# Nanobody variants against a RelE/ParE family toxin

The target is a bacterial type II toxin-antitoxin system RelE/ParE family toxin.

Target sequence: MRTTYVYGTEFWDFYNKQRPEVQDKIDWIIGLVRTLRMIPEKFFKHLEGSDGLFEIRIKAGRDIFRIICFFDEGYLIILLNGFQKKSAKTPRREIEKAERLKKNYYEDKSRK

Starting nanobody, numbered sequentially along the chain: EVQLVESGGGVVQPGGSLRLSCAASGFTFSRYRMSWVRQAPGKGPEWVSSIGRSGKYTYYADSVKGRFTISRDNSKNTLYLQMNSLRPEDTALYYCAREVPPNWGTYDKSSQGTLVTVSS

Predicted complex (target, then binder):
Amino acid sequence: MRTTYVYGTEFWDFYNKQRPEVQDKIDWIIGLVRTLRMIPEKFFKHLEGSDGLFEIRIKAGRDIFRIICFFDEGYLIILLNGFQKKSAKTPRREIEKAERLKKNYYEDKSRK
Amino acid sequence: EVQLVESGGGVVQPGGSLRLSCAASGFTFSRYRMSWVRQAPGKGPEWVSSIGRSGKYTYYADSVKGRFTISRDNSKNTLYLQMNSLRPEDTALYYCAREVPPNWGTYDKSSQGTLVTVSS
Repeated sequence: MRTTYVYGTEFWDFYNKQRPEVQDKIDWIIGLVRTLRMIPEKFFKHLEGSDGLFEIRIKAGRDIFRIICFFDEGYLIILLNGFQKKSAKTPRREIEKAERLKKNYYEDKSRK
Repeated sequence: EVQLVESGGGVVQPGGSLRLSCAASGFTFSRYRMSWVRQAPGKGPEWVSSIGRSGKYTYYADSVKGRFTISRDNSKNTLYLQMNSLRPEDTALYYCAREVPPNWGTYDKSSQGTLVTVSS
């Protein structure tokens, strides 16, 4: 079972704005990612062209959410979530934001 | 003030059943994921079961799957744990807890606990 850690405020700000049913669905999908040895691609996928970023994929009714994350020392580090209406791709700007947050994570870790 | 008050503990023979209740007040119950946790004598806390805000998603420790059923009634602000096929190793202090983001499995409020003893 993977341990999860939420870095910064991006994901939390998004999460707290969601209605309870969406929060439950997010929790459920993250639970699958934490516990499954082989995670089905419909829930979890590497982001092509990124430096080790992955997206957790969540469909809640008509809404499609993605949570960008990466692995560090066996931890799943959760960075942010982008909301996508009927879009096939995570926008490049969200990937670049996540790469900046990942850099900040490692800088913070080295100062401890 | 936030309060969680549990009831339903007691002494039961192996193979028996008990139903625990946890009454919530002082907060919007339906906005929180809830858990049951137990602590056996001389041991650390052990997560038993969790339930999502709507009641649709439930989670169980392997040791209780198929025997315990978590549920909630948001109209009554009450959390339940139906415990069937009880075993001596289920003997513990059982308490309910309110989960908080951002870390799953983190509790900011817990009840005091109700003792469940399973013995012949």

Every structure and every change in binding described here is a computed prediction, not a measurement.

## CDR2 and its neighbour in CDR1

Can R53L, in the binder's CDR2 loop, be regarded as beneficial for engagement of the target? No, it is predicted to be detrimental. In the starting design, R53 forms salt bridges with the target's D24 and D27 and hydrogen bonds with its Y15 and Q23. It also lies against target residues P20, Q23 and D24, with a backbone hydrogen bond to D24. Leucine offers no charge or polar tip, and this variant cannot be placed reliably on the target. The starting design remains the incumbent, the best design so far and the one on which the next mutation is made.

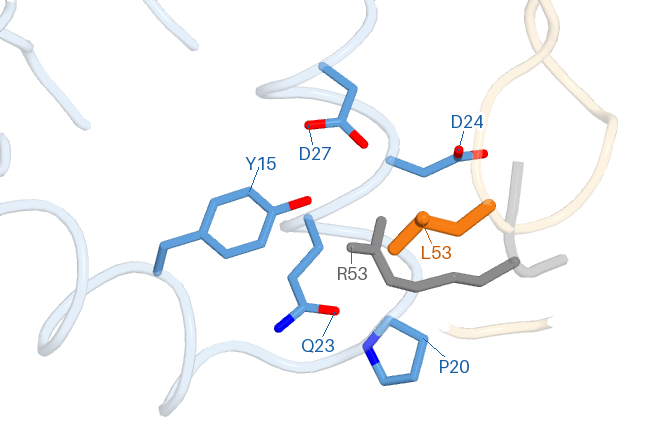
R53L is shown with the old side chain in gray, the new one in orange, and target residues Y15, P20, Q23, D24 and D27 in blue. Throughout, dashed lines are the polar contacts of just the one model drawn; the text goes by what most predictions agree on, which may be fewer bonds.

After R33S, at the end of CDR1, does the binder bind the target more or less avidly? Far less avidly, the prediction suggests. The binder's R33 pairs with D27 on a target helix. Serine cannot form that salt bridge, and no dependable binding arrangement emerges. It may be too small to offer useful packing in exchange.

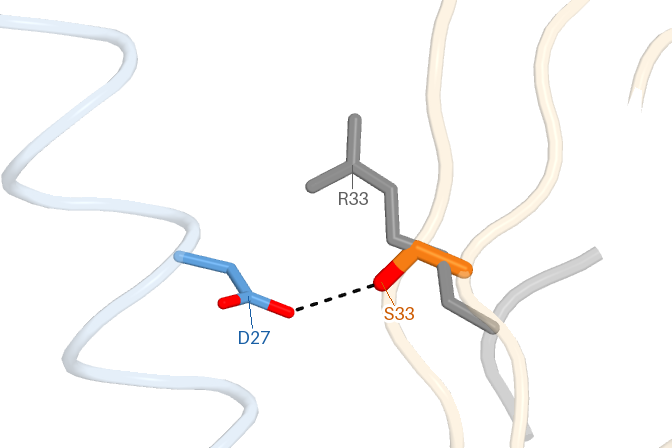
R33S is shown beside the target's D27.

Which direction does the affinity for the target move with R53G? Sharply downward, as computed. Glycine removes both the charged tip of the binder's R53 and the long stem that carries it, leaving the binder's position uncertain. The loss is larger than with leucine, perhaps because nothing remains to fill the space and the loop gains flexibility.

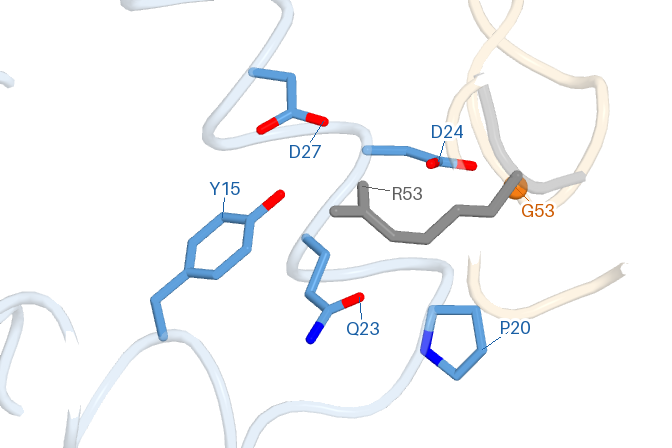
R53G appears among target residues Y15, P20, Q23, D24 and D27.

Can G52Y, one step earlier in CDR2, be considered helpful for engaging the target? No, it is expected to be very harmful. The binder's G52 only grazes the target's D24, and the tyrosine variant yields no trustworthy complex. A glycine with little contact can mark spare room, but a large aromatic ring probably needs more than this site has.

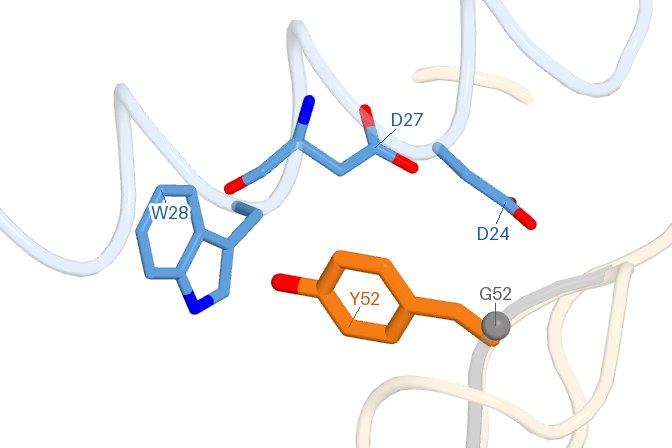
G52Y is drawn with the target's D24, D27 and W28.

With R53K, does the binder hold the target more or less avidly? Less avidly, according to the model, though the drop is smaller than with glycine. Lysine keeps the positive charge that suits the target's D24 and D27, yet it finds no well-defined placement. Charge alone therefore seems insufficient. Arginine's flat guanidinium group donates hydrogen bonds across a broader span, which may let it reach the target's Y15 and Q23 as well as the acids.

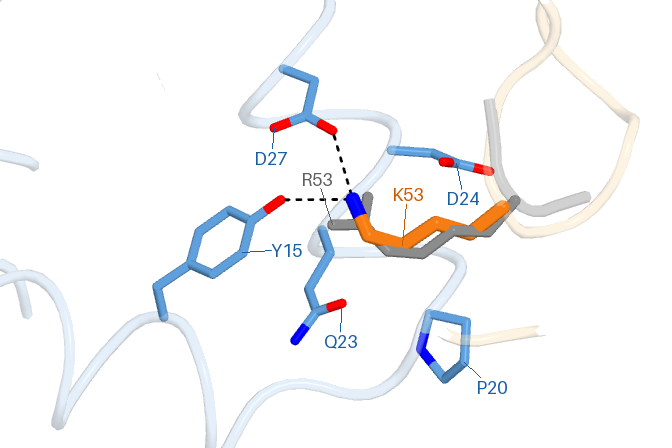
R53K is seen against target residues Y15, P20, Q23, D24 and D27.

Which way does the affinity go with R53T? A long way down, by prediction. Threonine can form hydrogen bonds, but its hydroxyl sits close to the binder's backbone, probably out of reach of arginine's partners. It also has no charge to offer the target's aspartates, and its own contacts cannot be assigned with confidence.

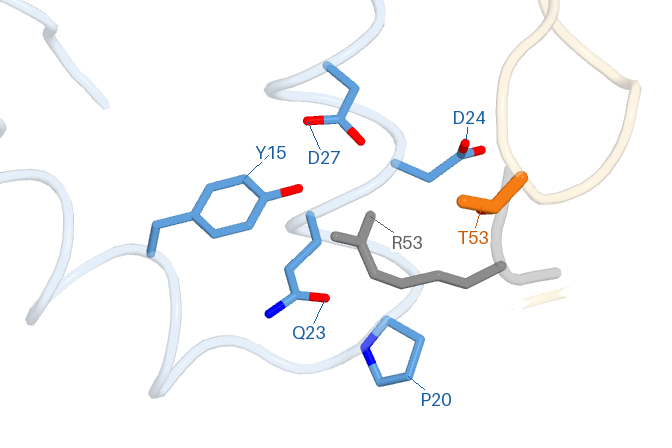
R53T is pictured with the target's Y15, P20, Q23, D24 and D27.

Does Y57R, further along CDR2, benefit engagement of the target? No, it is predicted to be strongly detrimental. The ring of the binder's Y57 rests against the target's D24, K25 and W28, whereas the arginine variant has no convincing fit. Although an acid is nearby, this patch seems to suit a flat aromatic surface, and a positive charge could be repelled by the target's K25.

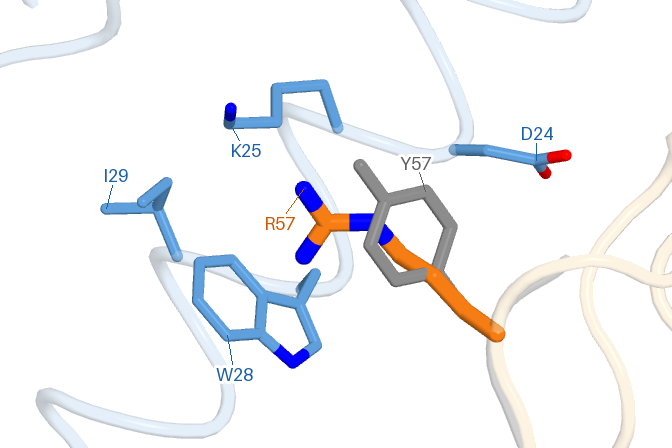
The Y57R variant is laid onto the earlier design's pose, beside target residues D24, K25, W28 and I29.

After G52R, is the target bound more or less avidly? Much less avidly, the calculation indicates. Where glycine makes only faint contact with the target's D24, arginine might seem a natural partner for the acid, but no reliable complex results. As with tyrosine, the likely trouble is too much side chain so close to the target helix.

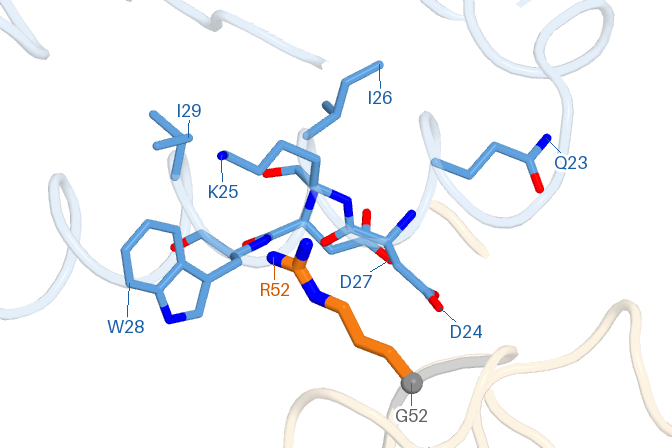
The G52R variant is overlaid on the earlier design's pose, with target residues Q23 through I29.

In which direction does R53V take the affinity? Steeply downward in the model. Valine is short, branched and nonpolar, so it cannot reproduce arginine's salt bridges or side-chain hydrogen bonds, and the binder's placement is again unresolved. Leucine and lysine cost less here than glycine, threonine and valine, which suggests that length matters alongside the polar tip. The starting design is still the incumbent.

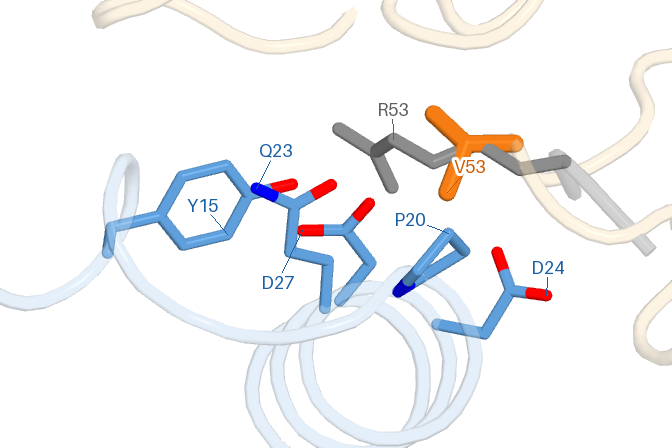
R53V is displayed with target residues Y15, P20, Q23, D24 and D27.

## Position 104 in CDR3 and position 59 beside CDR2

Can W104N, in CDR3, be regarded as beneficial for engagement of the target? Yes, it is predicted to be beneficial. The binder's W104 hydrogen bonds to the target's D27 and presses against both D27 and I30, while N104 keeps no consistent contact at all. The gain appears next door, where the binder's N103 acquires a hydrogen bond to the target's Y15. Removing the bulky ring may let the loop settle more comfortably, so a residue that makes contacts is not necessarily the best occupant of its position. W104N is carried forward in the new incumbent.

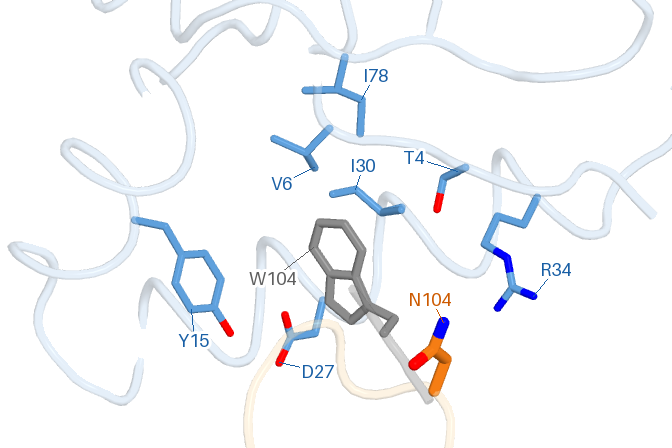
W104N is shown with target residues T4, V6, Y15, D27, I30, R34 and I78.

Once Y59V is added, just beyond CDR2, does the binder bind more or less avidly? Far less avidly, as modelled. The binder's Y59 only brushes the target's D27 and W28, yet the valine variant has no clear seat on the target. Such light contacts do not explain so large a loss, though the ring might help support neighbouring binder residues. The incumbent keeps its tyrosine.

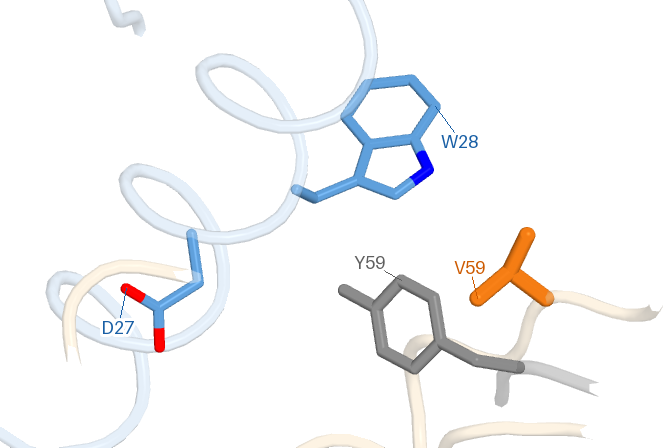
Y59V is drawn next to the target's D27 and W28.

## Position 33, opposite the target's D27

Which direction does the affinity move with R33M? Strongly downward, the prediction says. The binder gives up the salt bridge between R33 and the target's D27, and no credible arrangement shows methionine supplying anything in return. Its flexible, unbranched chain may be poorly shaped to pack here, and the mutation is dropped.

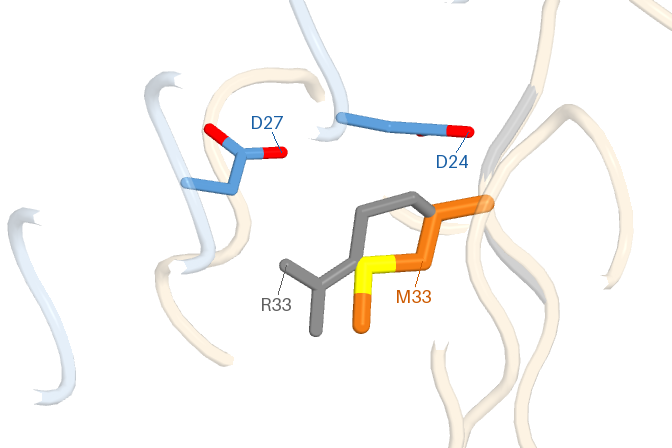
The R33M variant is superimposed on the earlier design's pose, near target residues D24 and D27.

Can R33I be counted as a benefit for engaging the target? Yes, computed binding improves. Isoleucine trades the salt bridge for packing against the same target residue, D27, and the binder shifts its position. The binder's W47 now meets the target's T35, its Y59 lies against the target's G31, and its T58 gains a backbone hydrogen bond to the target's W28. In exchange, the binder's R53 loses its packing against target residues P20, Q23 and D24.

Since serine and methionine both fare badly, removing the charge is unlikely to be the explanation. Isoleucine's compact, branched shape plausibly allows a better seat along the helix. The incumbent now carries R33I and W104N.

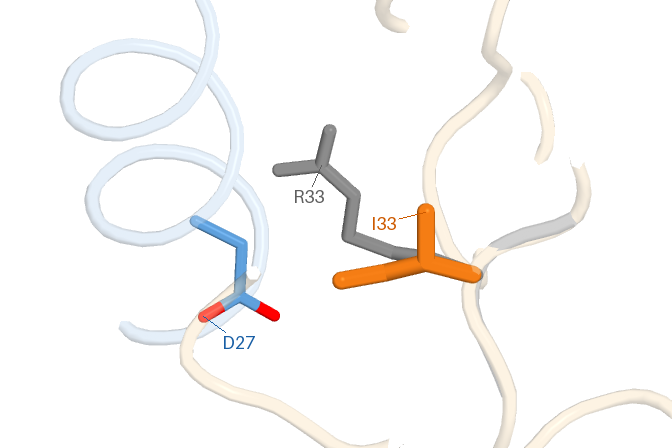
R33I is shown by the target's D27, with the old binder laid onto the new pose.

## Position 102 in CDR3 and position 52 in CDR2

After P102G, does the binder grip the target more or less avidly? Much less avidly, by the model's account. The binder's P102 nestles against the target's F11, W12, Y15 and I30, a largely aromatic, hydrophobic patch. With glycine, the complex is too uncertain to interpret. Proline supplies a nonpolar ring and restrains the backbone, and losing either could matter, so P102 stays in the incumbent.

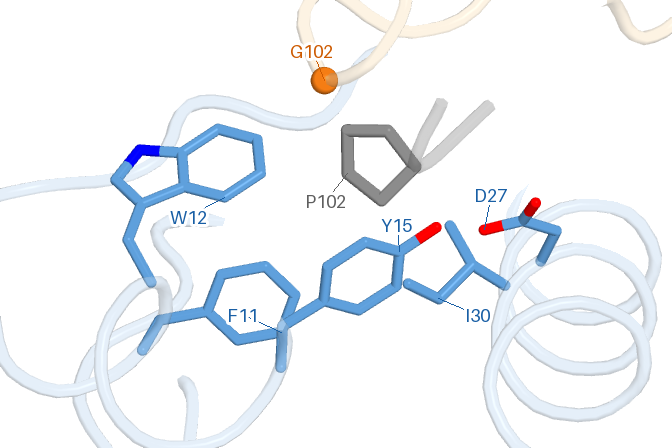
The P102G variant is placed on the earlier design's pose, with target residues F11, W12, Y15, D27 and I30.

Where does the affinity for the target go with G52V? Upward, as predicted. In place of glycine's marginal contact with the target's D24, valine fits against D24, D27 and W28 on neighbouring turns of the helix. Read alongside the tyrosine and arginine variants, this suggests a small cavity that a compact side chain can fill, although those larger residues were tried before the binder shifted. G52V joins R33I and W104N in the incumbent.

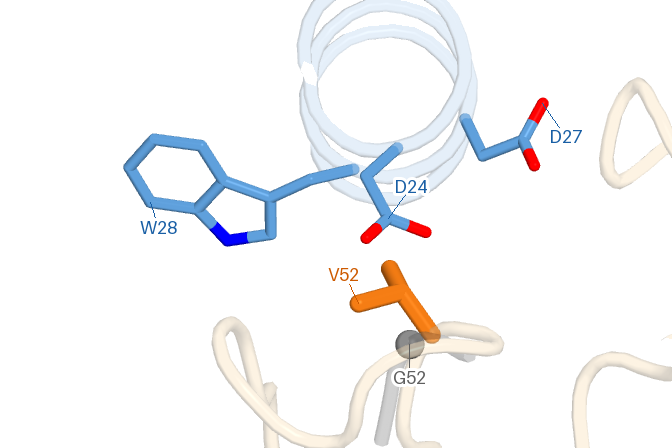
G52V appears with target residues D24, D27 and W28.

With V52 in place, can P102G be regarded as beneficial for engagement of the target? No, it is again predicted to be detrimental, though less severely. Here proline's packing against the target's F11, W12 and Y15 gives way to a backbone-to-backbone hydrogen bond between G102 and V6 on a target strand. The binder's N104 also gains backbone and side-chain hydrogen bonds with the target's T4, while its Y59 loses contact with the target's W28. The new polar bonds apparently do not repay the lost hydrophobic packing, perhaps because they largely replace bonds to water. The incumbent is unchanged.

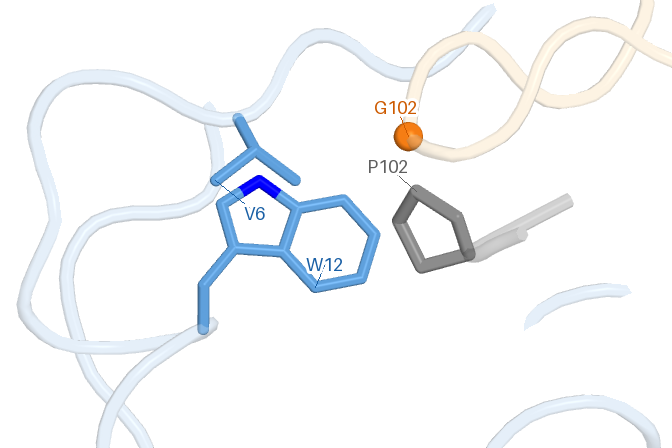
P102G is shown with the target's V6 and W12, the old binder being laid onto the new pose.

## The interface as a whole

The best design overall combines R33I, G52V and W104N. It is predicted to bind far better than the starting design, and its interface is modelled with confidence.

Final sequence: EVQLVESGGGVVQPGGSLRLSCAASGFTFSRYIMSWVRQAPGKGPEWVSSIVRSGKYTYYADSVKGRFTISRDNSKNTLYLQMNSLRPEDTALYYCAREVPPNNGTYDKSSQGTLVTVSS

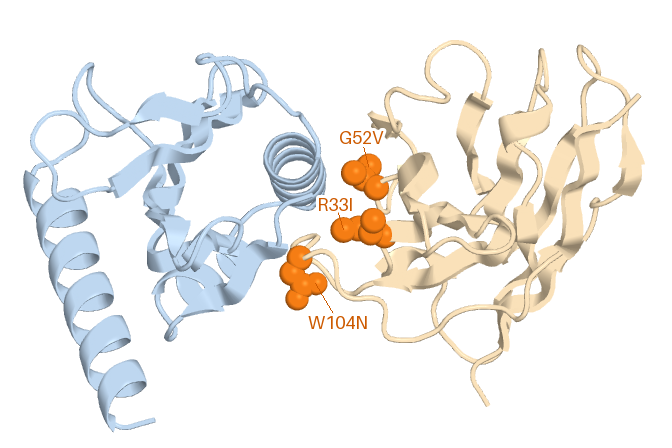
The whole final complex is shown with the target in pale blue, the binder in pale orange, and the side chains changed by R33I, G52V and W104N as orange spheres.

The predictions favor a binder that covers the target's helical surface from Q23 to T35, anchored at one end by polar contacts. Binder position 53 calls for arginine, which in the final design pairs with the target's D27 and hydrogen bonds to its Y15, Q23 and D24. Every replacement tried there, even lysine, lowers predicted binding. The binder's S54 adds hydrogen bonds to the target's D24, and its N103 bonds to the target's R34 and the backbone of D27, though neither position was varied.

Around that anchor, the predictions favor closely fitted packing. The binder does best with compact, branched side chains at 33 and 52, isoleucine and valine respectively, facing the target's D27. Its tyrosines at 57 and 59 both meet the target's W28, and Y59 extends along the helix to G31, L32 and T35. The binder's W47 covers the target's M1 and T35, while proline at 102 suits the target's aromatic F11, W12 and Y15. At binder position 104, asparagine is preferred to tryptophan despite making less contact.

The binder mutations to avoid, on these predictions, are tyrosine or arginine at 52, serine or methionine at 33, arginine at 57, valine at 59 and glycine at 102. Although the target presents D24 and D27, adding positive charge near them brings no modelled gain in these variants. The predictions instead favor a well-placed arginine at 53, surrounded by side chains that match the shape of the helix.